# Substitutions in an antibody Fv against a general stress protein

The target was General stress protein 17M-like domain-containing protein.

Target sequence: MKPAVKEFHDDTELMAEVRRQASSGISKHDLYVVSHDDDRTERVAGATDANEPADLNELVGTRYTKKGEELRAIFEEFDFSSDEASDLEEKLDHGKILLLINT

Starting Fv, with heavy (HC) and light (LC) chains each numbered sequentially: VH: QVQLVESGGGVAQPGRSLRLSCAASGFAVKDHIMHWVRQAPGKGLEWVAGITVLLGKTYYTDSVKGRFTISRDNSRSTLYLDINSLRAEDTAVYYCARTVFLDDGSSKFLWGLGTLVTVSS VL: DIQVTQSPSSLSAFVGDRVTITCRASQGIKNHLNWYQQKPGRAPKLLISSASILQRGVPSRFTASGSGTHFTLTISSLQPEDFATYYCQQYYSHLAPAFGGGTKVDIK

Folding the sequences together gives this model.
Amino acid sequence: MKPAVKEFHDDTELMAEVRRQASSGISKHDLYVVSHDDDRTERVAGATDANEPADLNELVGTRYTKKGEELRAIFEEFDFSSDEASDLEEKLDHGKILLLINT
Amino acid sequence: QVQLVESGGGVAQPGRSLRLSCAASGFAVKDHIMHWVRQAPGKGLEWVAGITVLLGKTYYTDSVKGRFTISRDNSRSTLYLDINSLRAEDTAVYYCARTVFLDDGSSKFLWGLGTLVTVSS
Amino acid sequence: DIQVTQSPSSLSAFVGDRVTITCRASQGIKNHLNWYQQKPGRAPKLLISSASILQRGVPSRFTASGSGTHFTLTISSLQPEDFATYYCQQYYSHLAPAFGGGTKVDIK
Repeated sequence: MKPAVKEFHDDTELMAEVRRQASSGISKHDLYVVSHDDDRTERVAGATDANEPADLNELVGTRYTKKGEELRAIFEEFDFSSDEASDLEEKLDHGKILLLINT
Repeated sequence: QVQLVESGGGVAQPGRSLRLSCAASGFAVKDHIMHWVRQAPGKGLEWVAGITVLLGKTYYTDSVKGRFTISRDNSRSTLYLDINSLRAEDTAVYYCARTVFLDDGSSKFLWGLGTLVTVSS
Repeated sequence: DIQVTQSPSSLSAFVGDRVTITCRASQGIKNHLNWYQQKPGRAPKLLISSASILQRGVPSRFTASGSGTHFTLTISSLQPEDFATYYCQQYYSHLAPAFGGGTKVDIK
């Protein structure tokens, strides 16, 4: 069954939605964050900073930072068609971050 | 060194069962999309089954659904194909394969050596 | 399921001939097509990825093109070592990739 997909331009909006889902009772193991493997990975991985909240890792079960065809294969694993996976991957190429809600 | 080695092939009678194994070295099976591909004598390549990384979902070509089961043992880094209710048309060389994602945005198979299954009465 | 069909199923040609093999997909697959060469008793060898990218060590007489639903592999000057069966493979569906039926190339 395909998860619901929400897209974001920045980490602040993403974290707000993740907290809202958690507050509504969605398990962290049903939340997946997918992003392109680029300079964003360095910024989000700032969780190694002692003052940076590791909120995302605490609120979502899995995070994927991958490239191209591997991203498409991940979406296919979640029951998206090859066309849908290609469209979702294109959003990631344009700097979007995706939250998958797999309930 | 990255390598895939199949075993468990041989001669079997119709209606019997057989387990093929694929030992992976140089990488962990759990981290990659894995496949079985078969080739009947004098025939083309046929993708048979696959297993996914994250959710462990399994997929099969229509002709083997309900008879074949792909599985993996991540602690042994081994892929399996359980073939039940063997038929003459299952006679083939069976290849284990791994999807390899390339930096240029393409993908390919890393192929094993193949193991022959012969179904004869 | 994304099917691919290959033509011709076999051909014979003289050394030096130009040979063209075609592969058609049942739906658009962009450039997600590989070409493999297989010689008897061996596993397939990747020749071309992404519809047109020549793999390292593959002779330049091999070229390929296409996108969407129509793809070609061309051998510009057939050599004796090119006796083999050639397969296209779509990987637009990574979890259920499919192979063409193969093209057997015999040298006259």

All structures and effects on binding described here were computed rather than measured.

## HC Leu54 to Phe

Evaluation of HC Leu54 to Phe, in CDR-H2, suggested unchanged predicted binding. Both side chains rested against target Tyr64, Ile74 and Glu77, and the backbone kept its hydrogen bond to that glutamate. The larger ring found no new partner, and the starting sequence remained the working design.

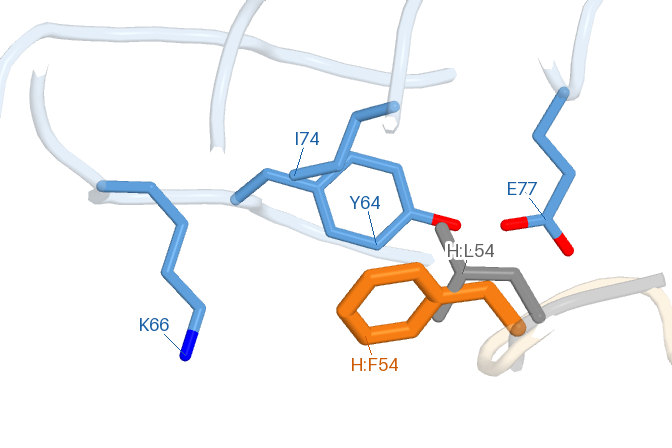
HC Leu54 to Phe, with the old side chain gray, the new one orange, and target Tyr64, Lys66, Ile74 and Glu77 blue. Here and below, any dashes link polar atoms that lie close in one sampled model; the text goes by what most predictions agree on, which may be fewer bonds.

## LC Lys30 to Gln and His32 to Tyr

The candidate with LC Lys30 to Gln and His32 to Tyr, in CDR-L1, was predicted to keep the same affinity. The glutamine gave up the lysine's hydrogen bond to target Ser86. The tyrosine lay against target Glu69 and Arg72, bonding to the arginine where histidine had bonded to the glutamate. Gains and losses may have cancelled, and neither substitution was kept.

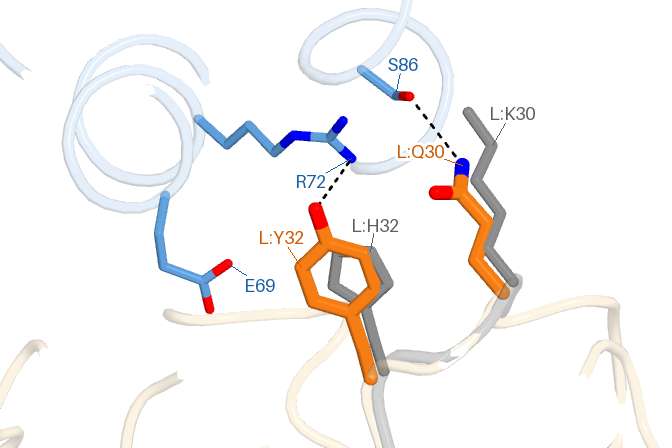
LC Lys30 to Gln and His32 to Tyr, with target Glu69, Arg72 and Ser86.

## HC Thr52 to Arg and Tyr59 to Asn

For HC Thr52 to Arg with Tyr59 to Asn, in CDR-H2, the computed verdict was an equivalent binder. Arginine traded threonine's hydrogen bond to target Glu77 for a salt bridge with target Asp79, while the asparagine made no lasting contact. Neighboring bonds to target Glu77 rearranged, with HC Val53 gaining and HC Leu55 and Lys57 losing. The pair was not adopted.

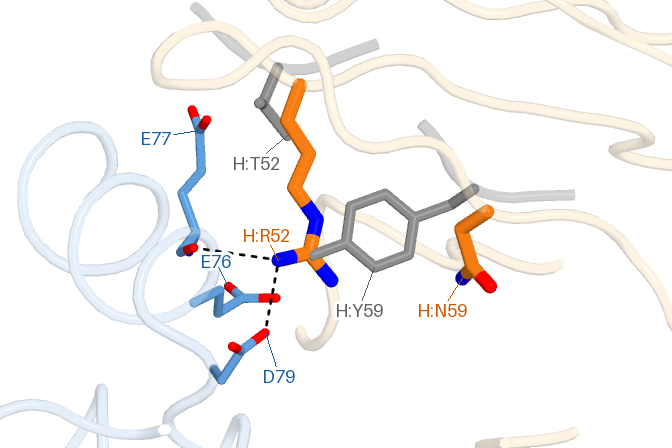
HC Thr52 to Arg and Tyr59 to Asn, with target Glu76, Glu77 and Asp79.

## HC Phe101 to Trp

Modelling HC Phe101 to Trp, in CDR-H3, suggested unchanged binding. Either ring covered the helical target residues Glu69, Glu70 and Ala73, so the site apparently accepted a larger aromatic group without rewarding it. Phenylalanine stayed.

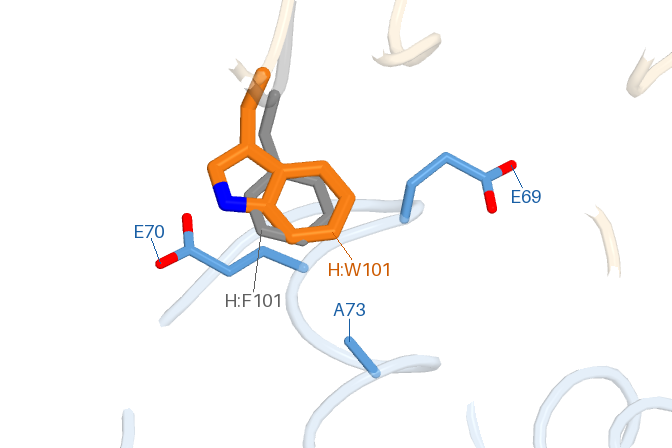
HC Phe101 to Trp, with target Glu69, Glu70 and Ala73.

## HC Phe101 to Met and LC Tyr92 to Ile

The candidate combining HC Phe101 to Met with LC Tyr92 to Ile was predicted to lose affinity and was discarded. It removed both the ring on the target helix and the CDR-L3 tyrosine that engaged target Ser82 and Asp83. The complex could not be modelled reliably, and neither substitution could be blamed alone.

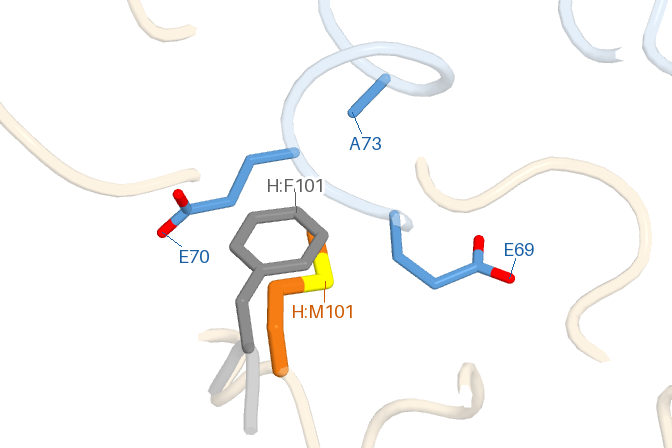
HC Phe101 to Met, with target Glu69, Glu70 and Ala73.

## HC Leu54 to Phe and Lys57 to Tyr

HC Leu54 to Phe with Lys57 to Tyr gave a predicted impaired binder, which was set aside. The lysine had formed a salt bridge with target Asp79 and a hydrogen bond to the backbone of target Glu77, whereas tyrosine only grazed the glutamate. Since the phenylalanine had been neutral alone, losing the positive charge beside this acidic loop was the likelier cause.

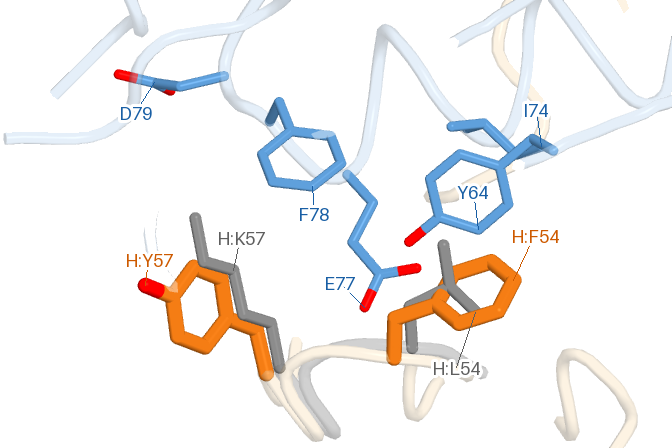
HC Leu54 to Phe and Lys57 to Tyr, with target Tyr64, Ile74, Glu77, Phe78 and Asp79.

## HC Gly105 to Asn and LC His94 to Tyr

Calculations on HC Gly105 to Asn with LC His94 to Tyr suggested better binding. In CDR-H3, asparagine hydrogen-bonded to the backbone of target Glu69, which glycine had scarcely reached. In CDR-L3, tyrosine preserved histidine's contacts with target Glu69 and Ala73 but exchanged side-chain contacts with target Glu76 for packing against target Arg72. Either the added amide or the broader ring could have helped, and both entered the working design.

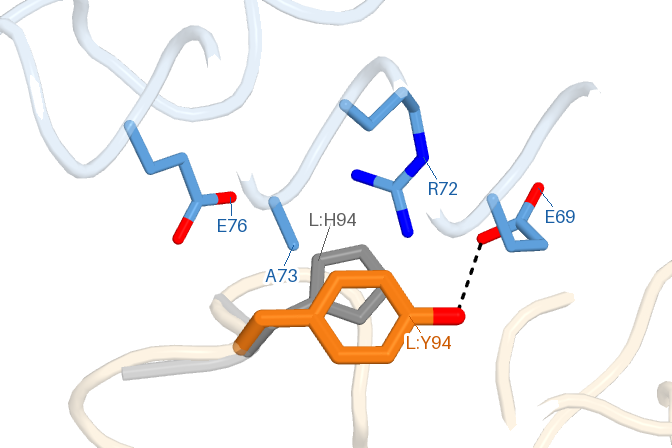
LC His94 to Tyr, with target Glu69, Arg72, Ala73 and Glu76.

## LC Leu95 to Arg

The LC Leu95 to Arg candidate was predicted to gain affinity and became the working design. Leucine had leaned on target Glu76. Arginine retained the main-chain bond to that residue and also hydrogen-bonded to the backbones of target Glu76 and Phe80. A hydrogen-bond donor plausibly suited this spot, because carbonyl oxygens are often exposed where a helix gives way to a loop.

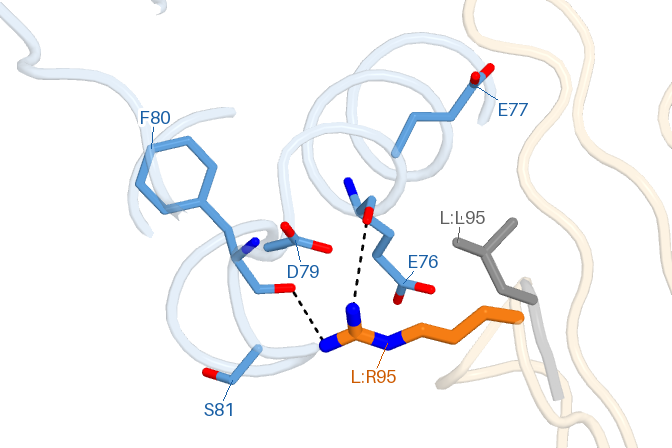
LC Leu95 to Arg, with target Glu76, Glu77, Asp79, Phe80 and Ser81.

## LC Tyr92 to Trp and Arg95 to Ser

For LC Tyr92 to Trp with Arg95 to Ser, the prediction was an equivalent binder. Tryptophan preserved the packing against target Ser82 and Ser86 and the hydrogen bond to target Asp83. Serine lost arginine's bonds to the target backbone but hydrogen-bonded to target Glu76 itself. New bonds from HC Tyr59 and LC Gln27 may also have compensated. The working design was unchanged.

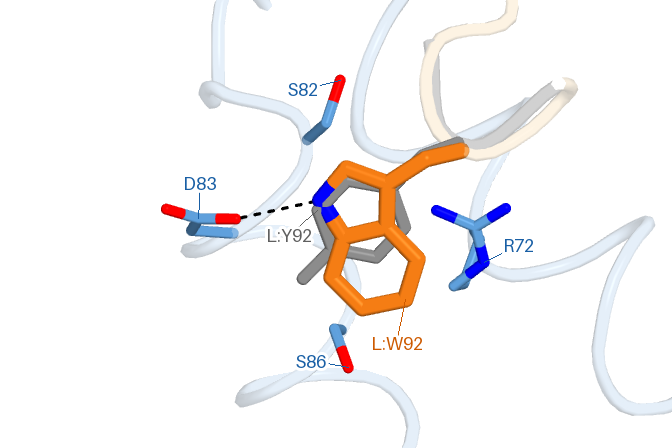
LC Tyr92 to Trp, with target Arg72, Ser82, Asp83 and Ser86.

## HC Leu54 to Ser and Gly56 to Ile

Modelling HC Leu54 to Ser with Gly56 to Ile suggested better binding, and both were carried forward. Serine maintained leucine's contact with Tyr64, on a target strand, and added a hydrogen bond to it. Isoleucine, like glycine, merely brushed target Glu77. Elsewhere, LC Arg95 gained a salt bridge with target Glu76. The new polar contacts offered a plausible explanation, although neither substitution was tested alone.

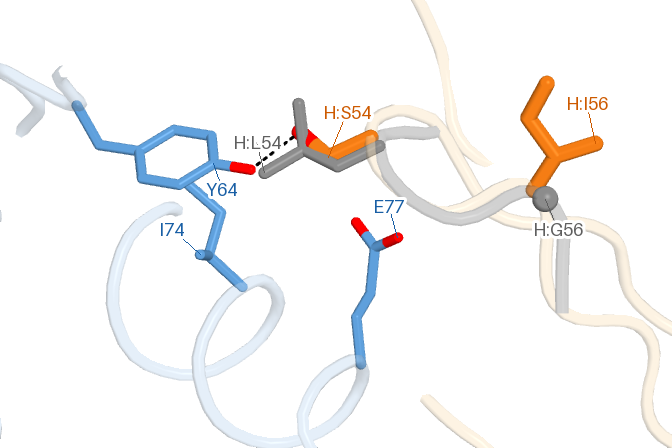
HC Leu54 to Ser and Gly56 to Ile, with target Tyr64, Ile74 and Glu77.

## HC Tyr59 to Asn and LC Ser93 to Pro

The candidate with HC Tyr59 to Asn and LC Ser93 to Pro was predicted to lose a great deal of affinity and was dropped. Both original residues made only marginal target contact, and no dependable bound structure emerged. The asparagine had been tolerated in an earlier pairing, so distortion of CDR-L3 by proline was a reasonable but unproven explanation.

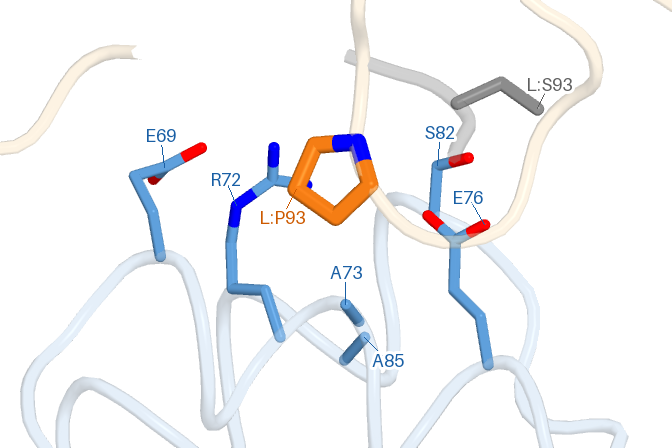
LC Ser93 to Pro, superimposed on the earlier design's pose, with target Glu69, Arg72, Ala73, Glu76, Ser82 and Ala85.

## HC Ser107 to Ala

The computed verdict on HC Ser107 to Ala, in CDR-H3, was an equivalent binder. Neither residue contacted the target consistently. The salt bridge from LC Arg95 to target Glu76 disappeared without evident cost, suggesting that it contributed little. Serine was retained.

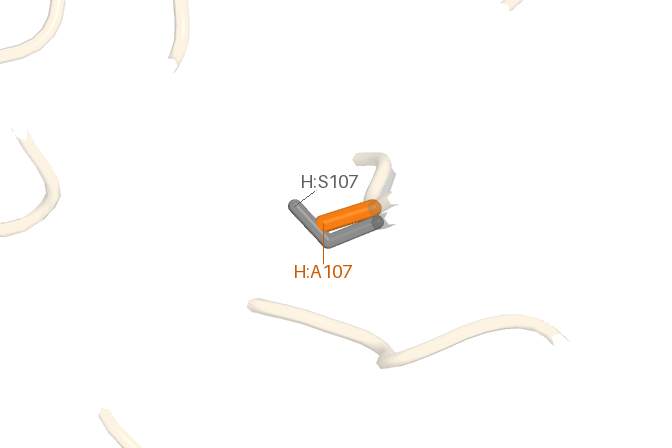
HC Ser107 to Ala, with no target residue near enough to be drawn.

## LC Ser93 to Arg

Calculations on LC Ser93 to Arg suggested much poorer binding, so serine stayed. Both residues only skimmed target Glu76 and Ser82, but their neighbors suffered. LC Tyr92 lost its packing against target Asp83 and Ser86, and LC Arg95 lost its bond to the backbone of target Glu76. The bulky, charged side chain probably disturbed the seating of CDR-L3.

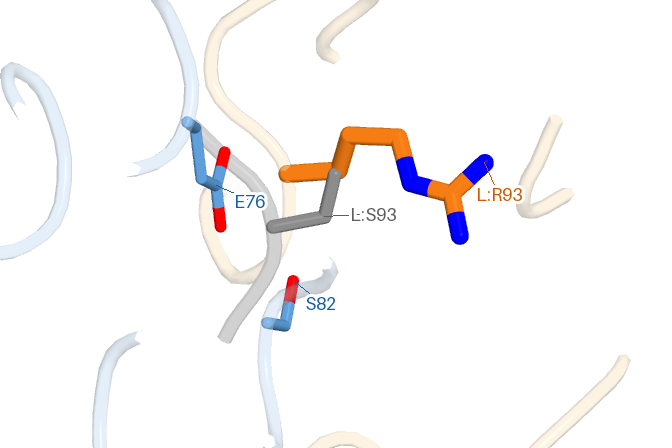
LC Ser93 to Arg, with target Glu76 and Ser82.

## HC Val53 to Asn and Leu55 to Tyr

The candidate with HC Val53 to Asn and Leu55 to Tyr was predicted to lose affinity and was not kept. Asparagine remained as peripheral as valine, and tyrosine reproduced leucine's contacts with target Glu77 and Phe78. Between them, however, HC Ser54 lost its hydrogen bond and packing with target Tyr64, which may have accounted for the decline.

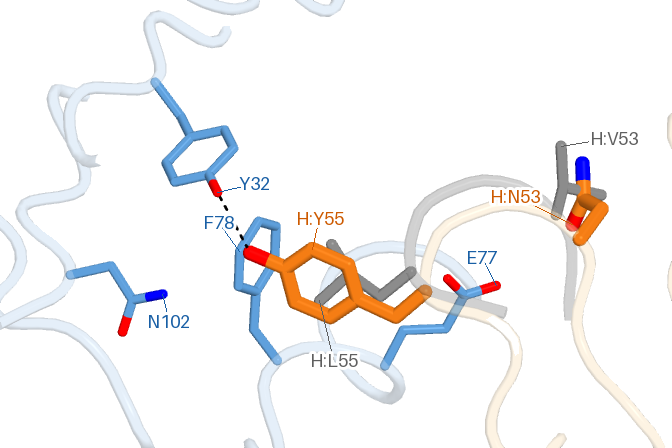
HC Val53 to Asn and Leu55 to Tyr, with target Tyr32, Glu77, Phe78 and Asn102.

## HC Leu55 to Asn and LC Tyr92 to Leu

For HC Leu55 to Asn with LC Tyr92 to Leu, the prediction was a severely impaired binder, which was discarded. A polar amide replaced the hydrophobic group beside target Phe78, and an aliphatic chain replaced the tyrosine that bonded to target Asp83. Either could have mattered, but the new complex was too uncertain to interpret.

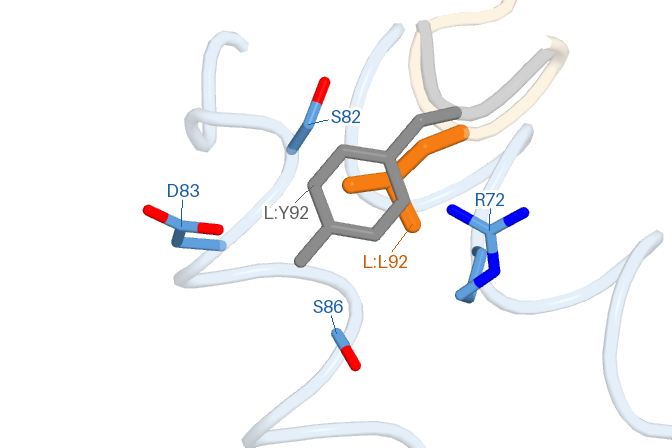
LC Tyr92 to Leu, with target Arg72, Ser82, Asp83 and Ser86.

## HC Phe101 to Lys

Modelling HC Phe101 to Lys suggested much poorer binding, and phenylalanine was retained. The ring had lain against target Glu69 and Glu70, while the lysine variant could not be placed reliably. Given that tryptophan had been tolerated, these glutamates probably offered their methylene groups as a packing surface, which an opposite charge could not exploit as a ring did.

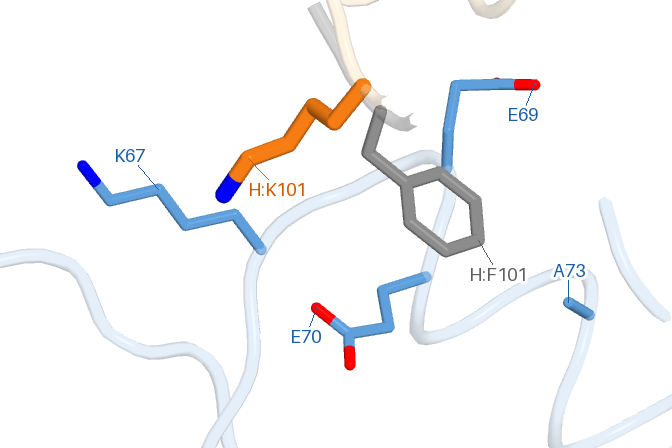
HC Phe101 to Lys, superimposed on the earlier design's pose, with target Lys67, Glu69, Glu70 and Ala73.

## HC Thr52 to Arg

The candidate with HC Thr52 to Arg alone was predicted to lose affinity and was not adopted. Arginine again gave up the hydrogen bond to target Glu77, but now bonded to the backbone of target Ala73 instead of pairing with target Asp79. Some CDR-L3 contacts also lapsed. The absence of that compensating salt bridge might explain the contrast with the earlier neutral pairing, though the surrounding sequence differed too.

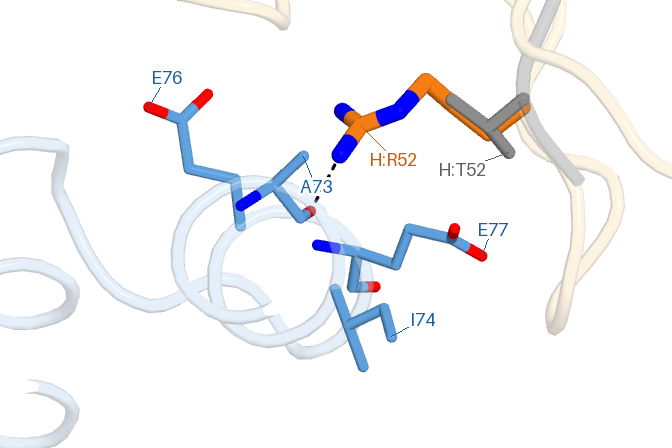
HC Thr52 to Arg, with target Ala73, Ile74, Glu76 and Glu77.

## The resulting design and the target's preferences

The best design carried HC Leu54 to Ser, Gly56 to Ile and Gly105 to Asn, together with LC His94 to Tyr and Leu95 to Arg. Its predicted binding was far better than that of the starting Fv, and its interface was modelled with moderate confidence.

Final sequence: VH: QVQLVESGGGVAQPGRSLRLSCAASGFAVKDHIMHWVRQAPGKGLEWVAGITVSLIKTYYTDSVKGRFTISRDNSRSTLYLDINSLRAEDTAVYYCARTVFLDDNSSKFLWGLGTLVTVSS VL: DIQVTQSPSSLSAFVGDRVTITCRASQGIKNHLNWYQQKPGRAPKLLISSASILQRGVPSRFTASGSGTHFTLTISSLQPEDFATYYCQQYYSYRAPAFGGGTKVDIK

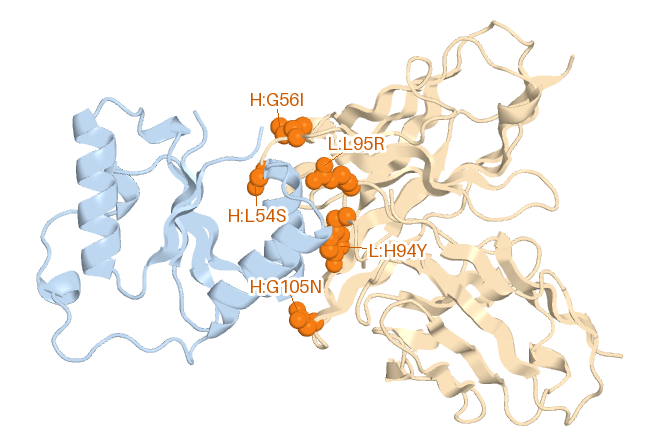
The whole final complex, with the target pale blue, the binder pale orange and side chains that differ from the start as orange spheres.

The predictions favored aromatic rings against the target's helical surface: Phe or Trp at HC 101 over target Glu69 and Glu70, and Tyr or possibly Trp at LC 92 beside target Ser82 and Asp83. LC Tyr94 and HC Asn105 were favored as a pair around target Glu69.

Near the end of that helix, they favored well-placed hydrogen-bond donors: HC Thr52 for target Glu77, the positive HC Lys57 for target Asp79, and Arg or perhaps Ser at LC 95 for target Glu76. Hydrophobic HC Leu55 covered target Phe78, while the small, polar HC Ser54, introduced with HC Ile56, engaged target Tyr64.

The predictions disfavored candidates that removed the rings at HC 101 or LC 92, replaced HC Leu55 or Lys57, or put Arg or Pro at LC 93, although several of these changes were seen only in pairs. Acidic as the site was, added positive charge improved predicted binding only at LC 95.